Researcher: The target is an archaeal MoaD/ThiS family protein: MASEVLRIIAFGPLAEELSARNLQIAYVKGKSIQDYVQQLSVAKWLNMGLTVALNGEVCQLQSIPMPGDEIALLPPVSGG

The starting nanobody, numbered sequentially, is: EVQLLESGGGLVQPGGSLRLSCAASGRTFSTRAMGWFRQAPGKGREFVATISRNGGSTYYGDSVKGRFTISRDNSKNTAYLQMNSLRAEDTAVYYCAALRERAGVIYDDSDDNYWGQGTQVTVSS

This is the structural model for those sequences.
């Protein structure tokens, strides 16, 4: 009866905003990375050049993870 | 505030089993996810397992999946970790944690988390 989850790893200022680097979120069939970011209440980053990766491979925000996947949330680096 | 006390650790042969308990005191046990983490000598703290506050979701680290089972009994303010098929690499101090859980999100490393003092598990070959 175990429910499935996704692992979320947050970096840089996004991790600071969440006050955590490592999070778990319940897997929902058909839900995209963009939707999980909205659930985390950090949706502003979607409009600021957020890079995302699934299991270490950069991908699109519309990508749909599988149960047990790891989602990395990589905010842009400010240029000087 | 939550205070956590682990018990059930000890010495066991490879292939053996142990059951860890984490007794919680304080008013907020049922509003938090519960987790088990472990730390071997000279290593960082490693995630082992979590269970949601209502018990409906469980998640396991890859190295323990299929061998360990997390559970909780909210009427007794206690979380458990059943450890089967133990191996030498499972040797560690095991820590219970009461984890922030909000809007379906469990925060493994939030400053708002509470930690027990740990219980030693030793698997000798």
């Amino acid at each position: 009866m175990a429910s499935e989850v996704l692992r979320i790893i947050a970096f840089g200022p996004l991790a600071e905003e969440l006050s955590a680097r490592n999070l778990q979120i319940a897997y929902v069939k058909g839900k995209s990375i963009q939707d999980y970011v909205q659930q985390l209440s950090v949706a502003k980053w979607l409009n600021m050049g957020l890079t995302v990766a699934l299991n270490g491979e950069v991908c699109q925000l519309q990508s749909i993870p599988m149960p047990g996947d790891e989602i990395a949330l990589l905010p842009p680096v400010s240029g000087g | 505030e939550v205070q956590l006390l682990e018990s059930g650790g000890g010495l066991v042969q490879p292939g053996g089993s142990l059951r860890l308990s984490c007794a919680a005191s304080g008013r907020t046990f049922s509003t938090r996810a519960m987790g088990w983490f472990r730390q071997a000598p000279g290593k960082g703290r490693e995630f082992v397992a979590t269970i949601s506050r209502n018990g409906g979701s469980t998640y396991y680290g890859d190295s323990v999946k299929g061998r360990f089972t997390i559970s909780r009994d909210n009427s007794k303010n206690t979380a458990y970790l059943q450890m089967n098929s133990l191996r030498a690499e499972d040797t560690a101090v095991y820590y219970c944690a009461a984890l922030r859980e909000r809007a379906g999100v469990i925060y493994d490393d939030s400053d708002d988390n509470y930690w027990g003092q740990g219980t030693q598990v030793t698997v000798s070959s």

Modeller: All structures and binding outcomes here are computed predictions, not measurements.

Researcher: The first mutant is S57T, in the binder's CDR2, where serine only grazes target S3. What happens?

Modeller: The modelled interface improves, making this the incumbent. T57 has no lasting target contact. Elsewhere, binder R100 gains a hydrogen bond to the target's L18 backbone, while T50 and D109 lose packing against target Q24 and A20, respectively. These shifts don't clearly explain the gain.

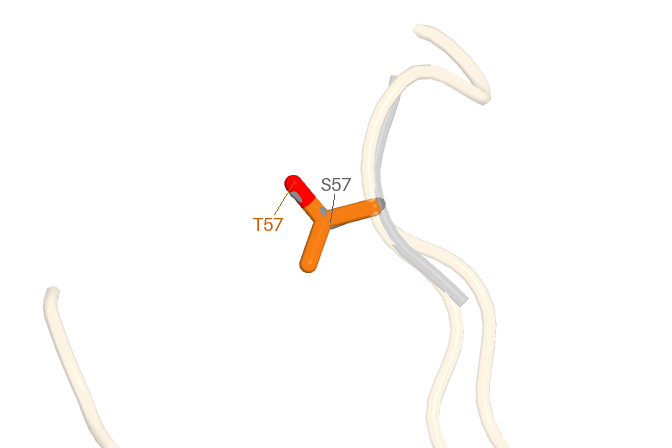
S57T, with the old binder laid onto the new pose; old side chains are gray, new ones orange and target residues blue, though none is near enough to draw here. The close-ups each come from a single predicted structure, whose polar contacts are dashed; the description keeps to bonds found in a majority of the models.

Researcher: What about R100S with Y107L, in CDR3? R100 hydrogen-bonds to the backbone of target L18 and S19, and Y107 currently lies against target Q24, pairing with its backbone.

Modeller: This is expected to be a much weaker binder. S100 loses hold of the target, and L107 touches target L23. Losing either arginine's reach or the aromatic ring could be responsible.

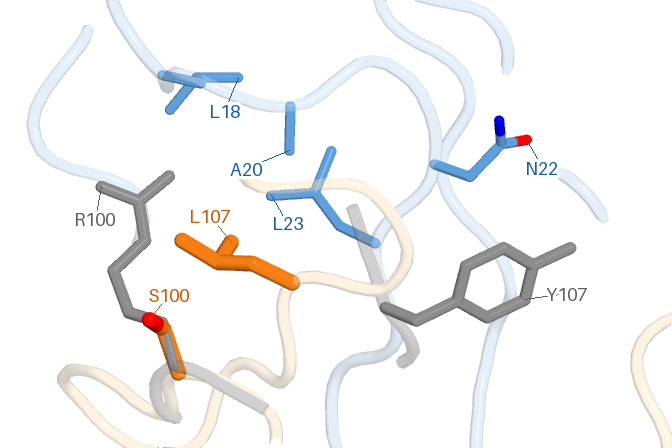
R100S and Y107L with target L18, A20, N22 and L23, the old binder laid onto the new pose.

Researcher: And A103N with D111P, also in CDR3? A103 just brushes target Q39, and D111 has no regular partner on the target.

Modeller: The pair is predicted to be helpful and joins the incumbent. N103 hydrogen-bonds with target Q39, and P111 rests against target S19. Binder Y59 gains packing on target R7, and D109 on target A20, though R100 loses its bond to target L18. Proline may also stiffen the loop, but neither mutation can be credited alone.

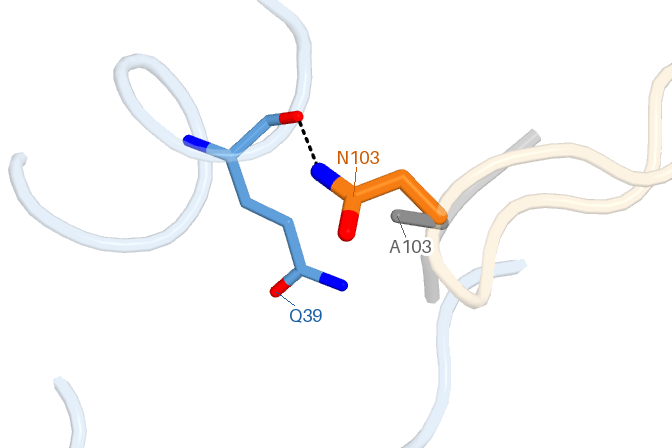
A103N beside target Q39.

Researcher: Take I106W with D108G. These CDR3 residues pair backbone to backbone with target Q24 and N22, respectively. D108 also packs against both and hydrogen-bonds to Q24.

Modeller: The modelled interface deteriorates sharply, and the binder cannot be placed reliably. Tryptophan may crowd the pairing, or flexible glycine may loosen it.

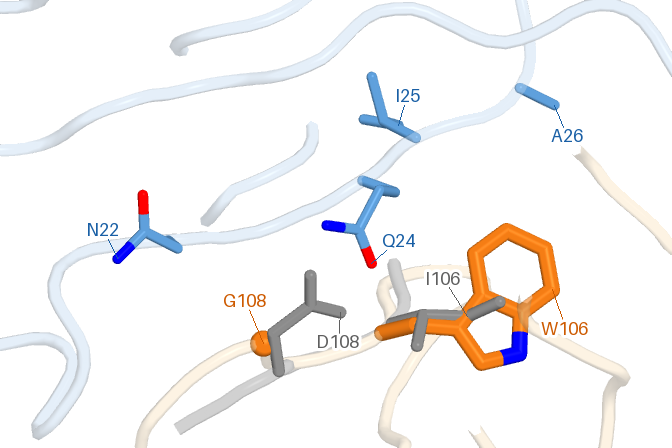
I106W and D108G with target N22, Q24, I25 and A26.

Researcher: How about M34I with D108I? M34, in CDR1, doesn't engage the target, while D108 has those contacts with target N22 and Q24.

Modeller: This mutant is expected to be a stronger binder and becomes the incumbent. I108 keeps the backbone pairing and packs across target N22, L23 and Q24. The side-chain bond to Q24 goes, as does binder N103's bond to the target's Q39 backbone. A branched hydrophobic residue plausibly suits this strand, although I34, still not contacting the target, could contribute indirectly.

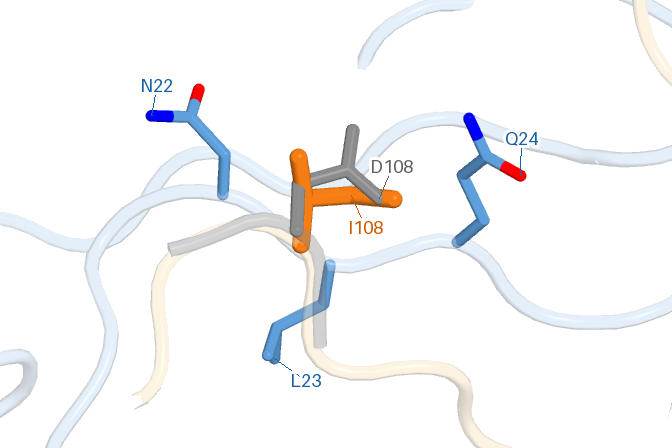
D108I against target N22, L23 and Q24.

Researcher: What do R53S and N54D do together? Neither CDR2 residue has a steady hold on the target.

Modeller: They are predicted to be harmless, without real benefit, so the incumbent stays. Neither replacement engages the target, which probably explains why the added negative charge matters little.

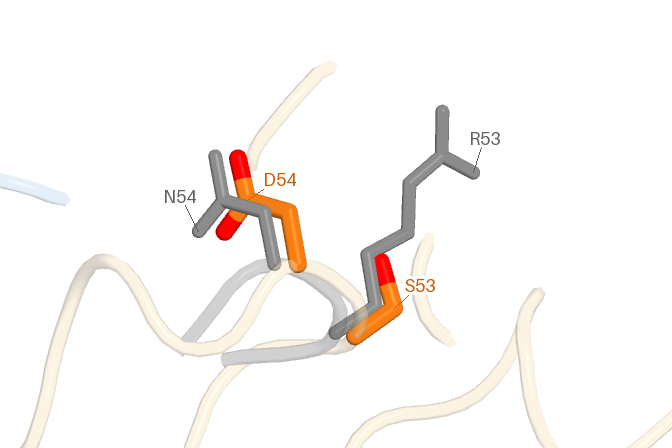
R53S and N54D, with no target residue near enough to draw.

Researcher: Consider Y59D with D109Q. Y59, in CDR2, lies against target V5, R7 and Q24 and hydrogen-bonds to R7. D109, in CDR3, nestles against target A20, R21 and N22, bonding to the R21 and N22 backbone and the N22 side chain.

Modeller: A far weaker binder is expected, with no trustworthy placement. Removing the broad ring and altering the aspartate's bonding could each be costly, but this mutant cannot separate them.

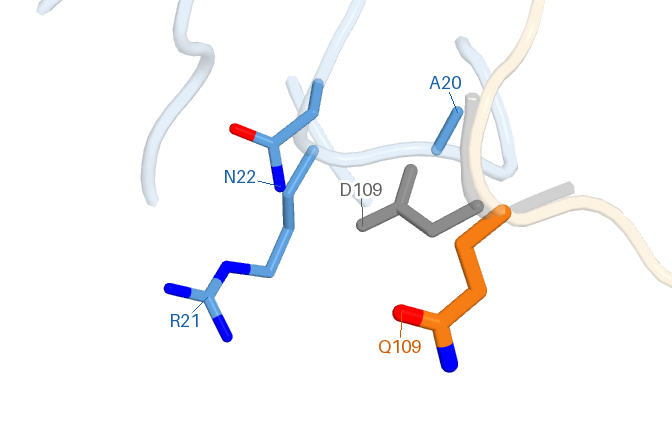
D109Q with target A20, R21 and N22, the mutant laid onto the earlier design's pose.

Researcher: And A33G, at a CDR1 position with no persistent target contact?

Modeller: The modelled interface is essentially unchanged, and the mutation isn't kept. Glycine makes no contact either, so the methyl group seems dispensable.

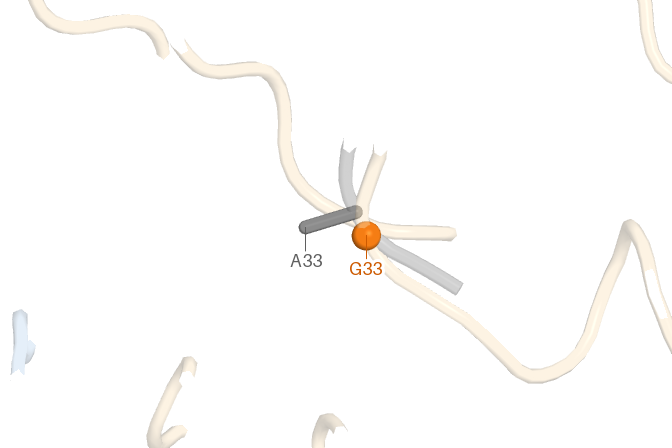
A33G, with no target residue within drawing distance.

Researcher: What about T50V? This CDR2 threonine touches target Q24 and hydrogen-bonds to it.

Modeller: It is predicted to be very harmful, leaving no dependable bound arrangement. Valine has nearly the same shape but carries a methyl in place of the hydroxyl, which suggests that the hydrogen bond matters.

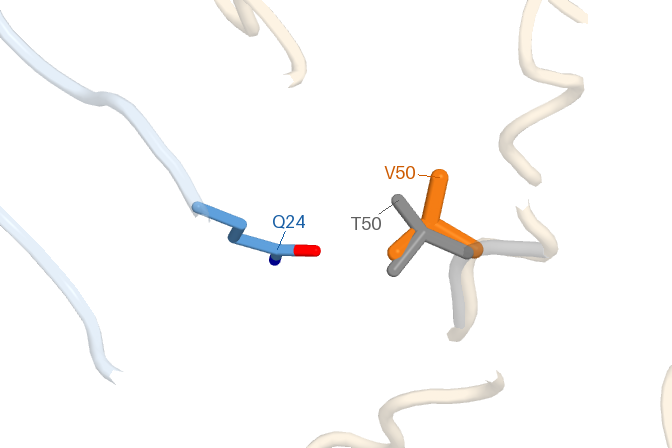
T50V with target Q24, the mutant laid onto the earlier design's pose.

Researcher: How does T31R fare? T31, in CDR1, has no stable contact with the target.

Modeller: Predicted binding is about the same, so the incumbent stands. Even the longer arginine finds no partner, so this position probably lies outside the interface.

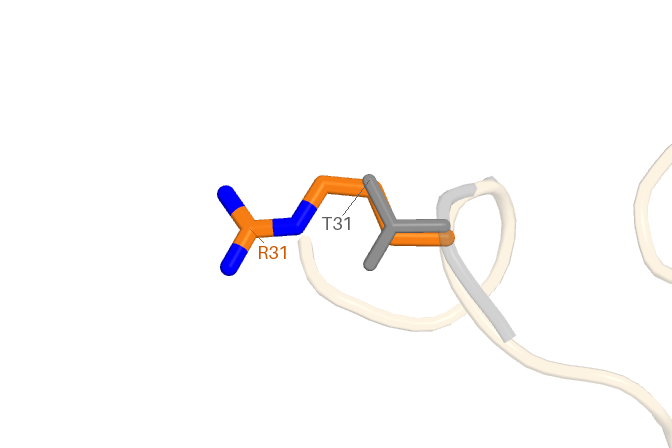
T31R, with no target residue close enough to show.

Researcher: Suppose T31R and A33G are combined, neither original residue engaging the target?

Modeller: Together they are predicted to be harmless, but aren't carried forward. Both remain without steady contacts, consistent with the single mutants.

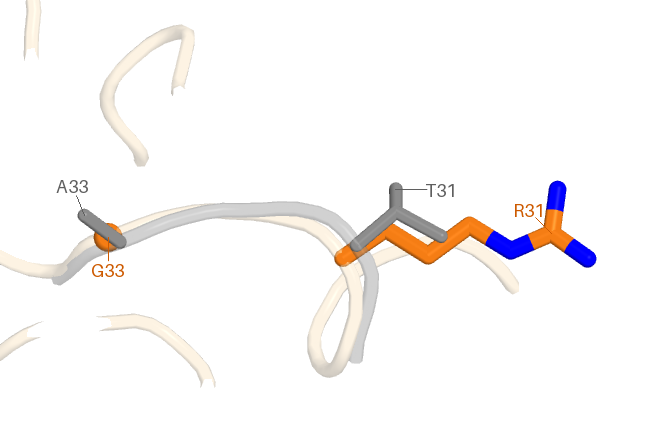
T31R and A33G, with no target residue near enough to appear.

Researcher: What of I106F with D109E? I106 pairs with the backbone of target Q24, and D109 holds target A20 through N22.

Modeller: The modelled interface deteriorates badly, and the binder's position becomes uncertain. Both side chains grow, so either might disturb a close fit along CDR3.

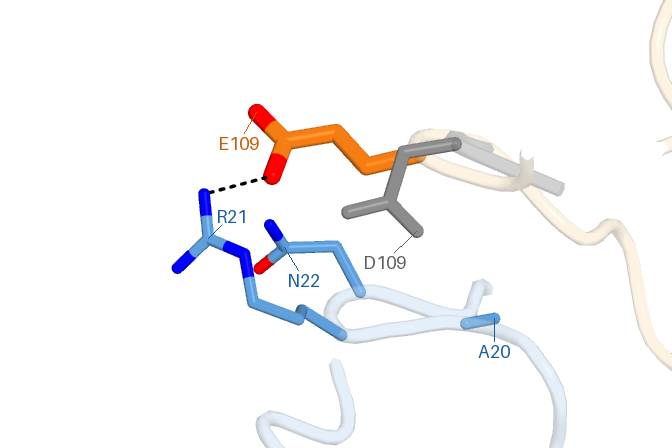
D109E with target A20, R21 and N22.

Researcher: And R53S alone, given that the arginine makes no lasting target contact?

Modeller: No appreciable change is predicted, and the incumbent remains. Serine doesn't engage the target either, so this positive charge appears unnecessary.

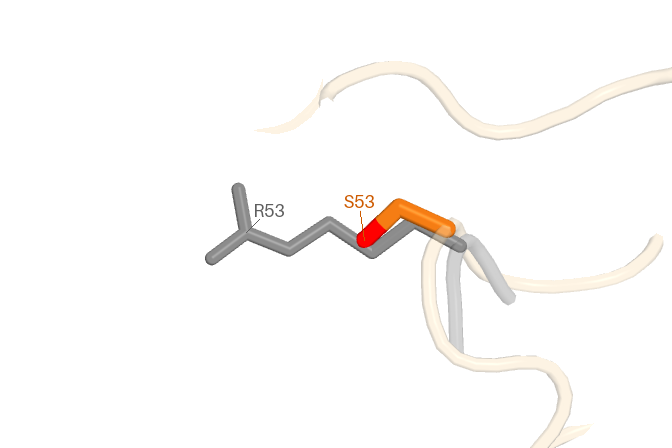
R53S, with no target residue close enough to draw.

Researcher: Y107I replaces a CDR3 tyrosine that now rests on target A20 and L23. What follows?

Modeller: The mutant is expected to be a much weaker binder. I107 keeps L23 but loses A20. Leucine here likewise reached only L23, so the tyrosine probably spans a surface that smaller aliphatic side chains cannot cover.

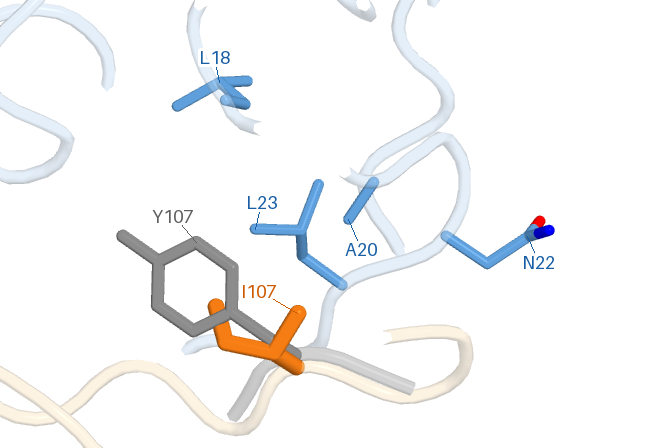
Y107I with target L18, A20, N22 and L23.

Researcher: What does D109E do alone? The aspartate packs along target A20 through N22 and hydrogen-bonds to R21 and N22.

Modeller: It is predicted to be severely harmful. E109 makes backbone-to-backbone bonds with target R21 and N22, but packs only against N22 and loses the bond to its side chain. The charge is unchanged, so the extra methylene probably misplaces the carboxylate.

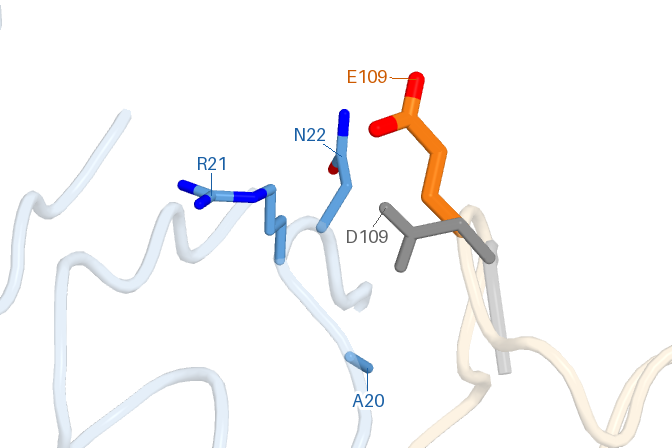
D109E beside target A20, R21 and N22.

Researcher: And I106Y, where isoleucine's contact is its backbone bond to target Q24?

Modeller: The modelled interface deteriorates. Y106 keeps that bond and packs against Q24, as does binder framework residue F47. Binder Y59 gains contact with target E4 and A26 but loses its bond to target R7, while T50 and T57 lose packing on target Q24 and S3, respectively. The ring may displace CDR2, which would also fit the earlier mutants with aromatics here.

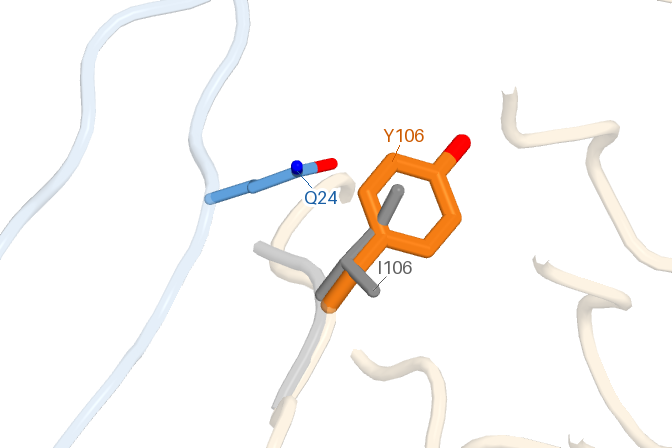
I106Y beside target Q24.

Researcher: What about T31R with R53S, two binder positions lacking steady target contacts?

Modeller: The modelled interface holds level, and the incumbent is retained. Neither new side chain engages the target, presumably why the change matters little.

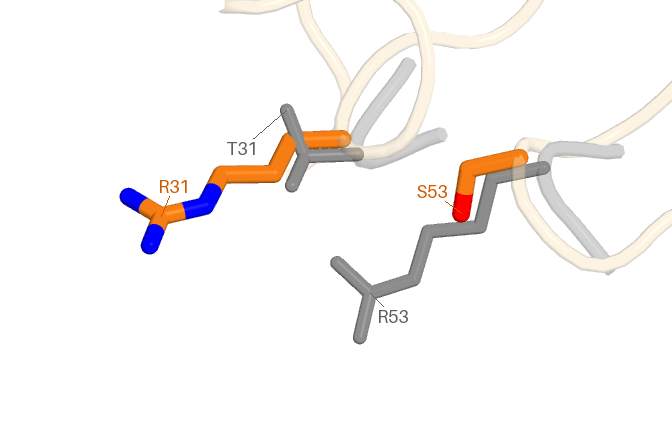
T31R and R53S, with no target residue near enough to show.

Researcher: Which design is best overall?

Modeller: The incumbent carrying M34I, S57T, A103N, D108I and D111P. Its interface is confidently modelled, and it is expected to be a much stronger binder than the start: EVQLLESGGGLVQPGGSLRLSCAASGRTFSTRAIGWFRQAPGKGREFVATISRNGGTTYYGDSVKGRFTISRDNSKNTAYLQMNSLRAEDTAVYYCAALRERNGVIYIDSPDNYWGQGTQVTVSS

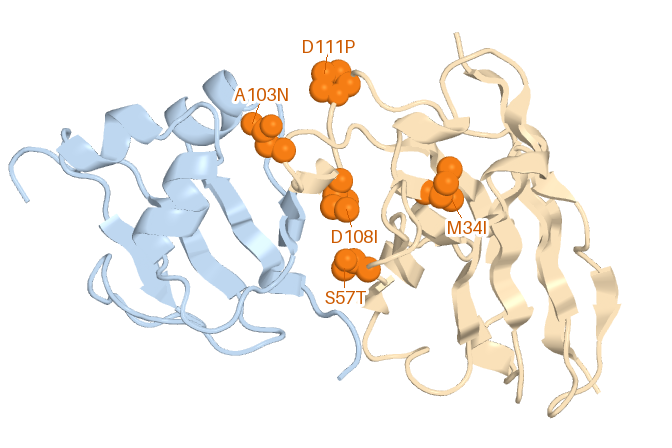
The final complex, with the target pale blue, the binder pale orange and side chains that differ from the start as orange spheres.

Researcher: What does this target want from a binder?

Modeller: The predictions favor a CDR3 that pairs with the target's N22 to Q24 strand through the backbones of binder I106 and I108. Hydrophobic packing surrounds that pairing: V105 against target L23, I25 and L40, the Y107 ring across target A20 and L23, and I108 along the strand. They also favor short, precisely placed polar groups, namely D109 at target R21 and N22, and the T50 hydroxyl at target Q24.

Binder Y59 adds an aromatic surface over target V5, R7 and Q24, while N103 meets target Q39 and P111 meets target S19, though these three, like I108, are never varied alone. Binder G56 and T57 reach target S3.

The predictions argue against aromatics at binder position 106, smaller aliphatics at 107, longer side chains at 109 and losing the hydroxyl at 50. The mutations at 31, 33, 53 and 54 leave predicted binding about where it is.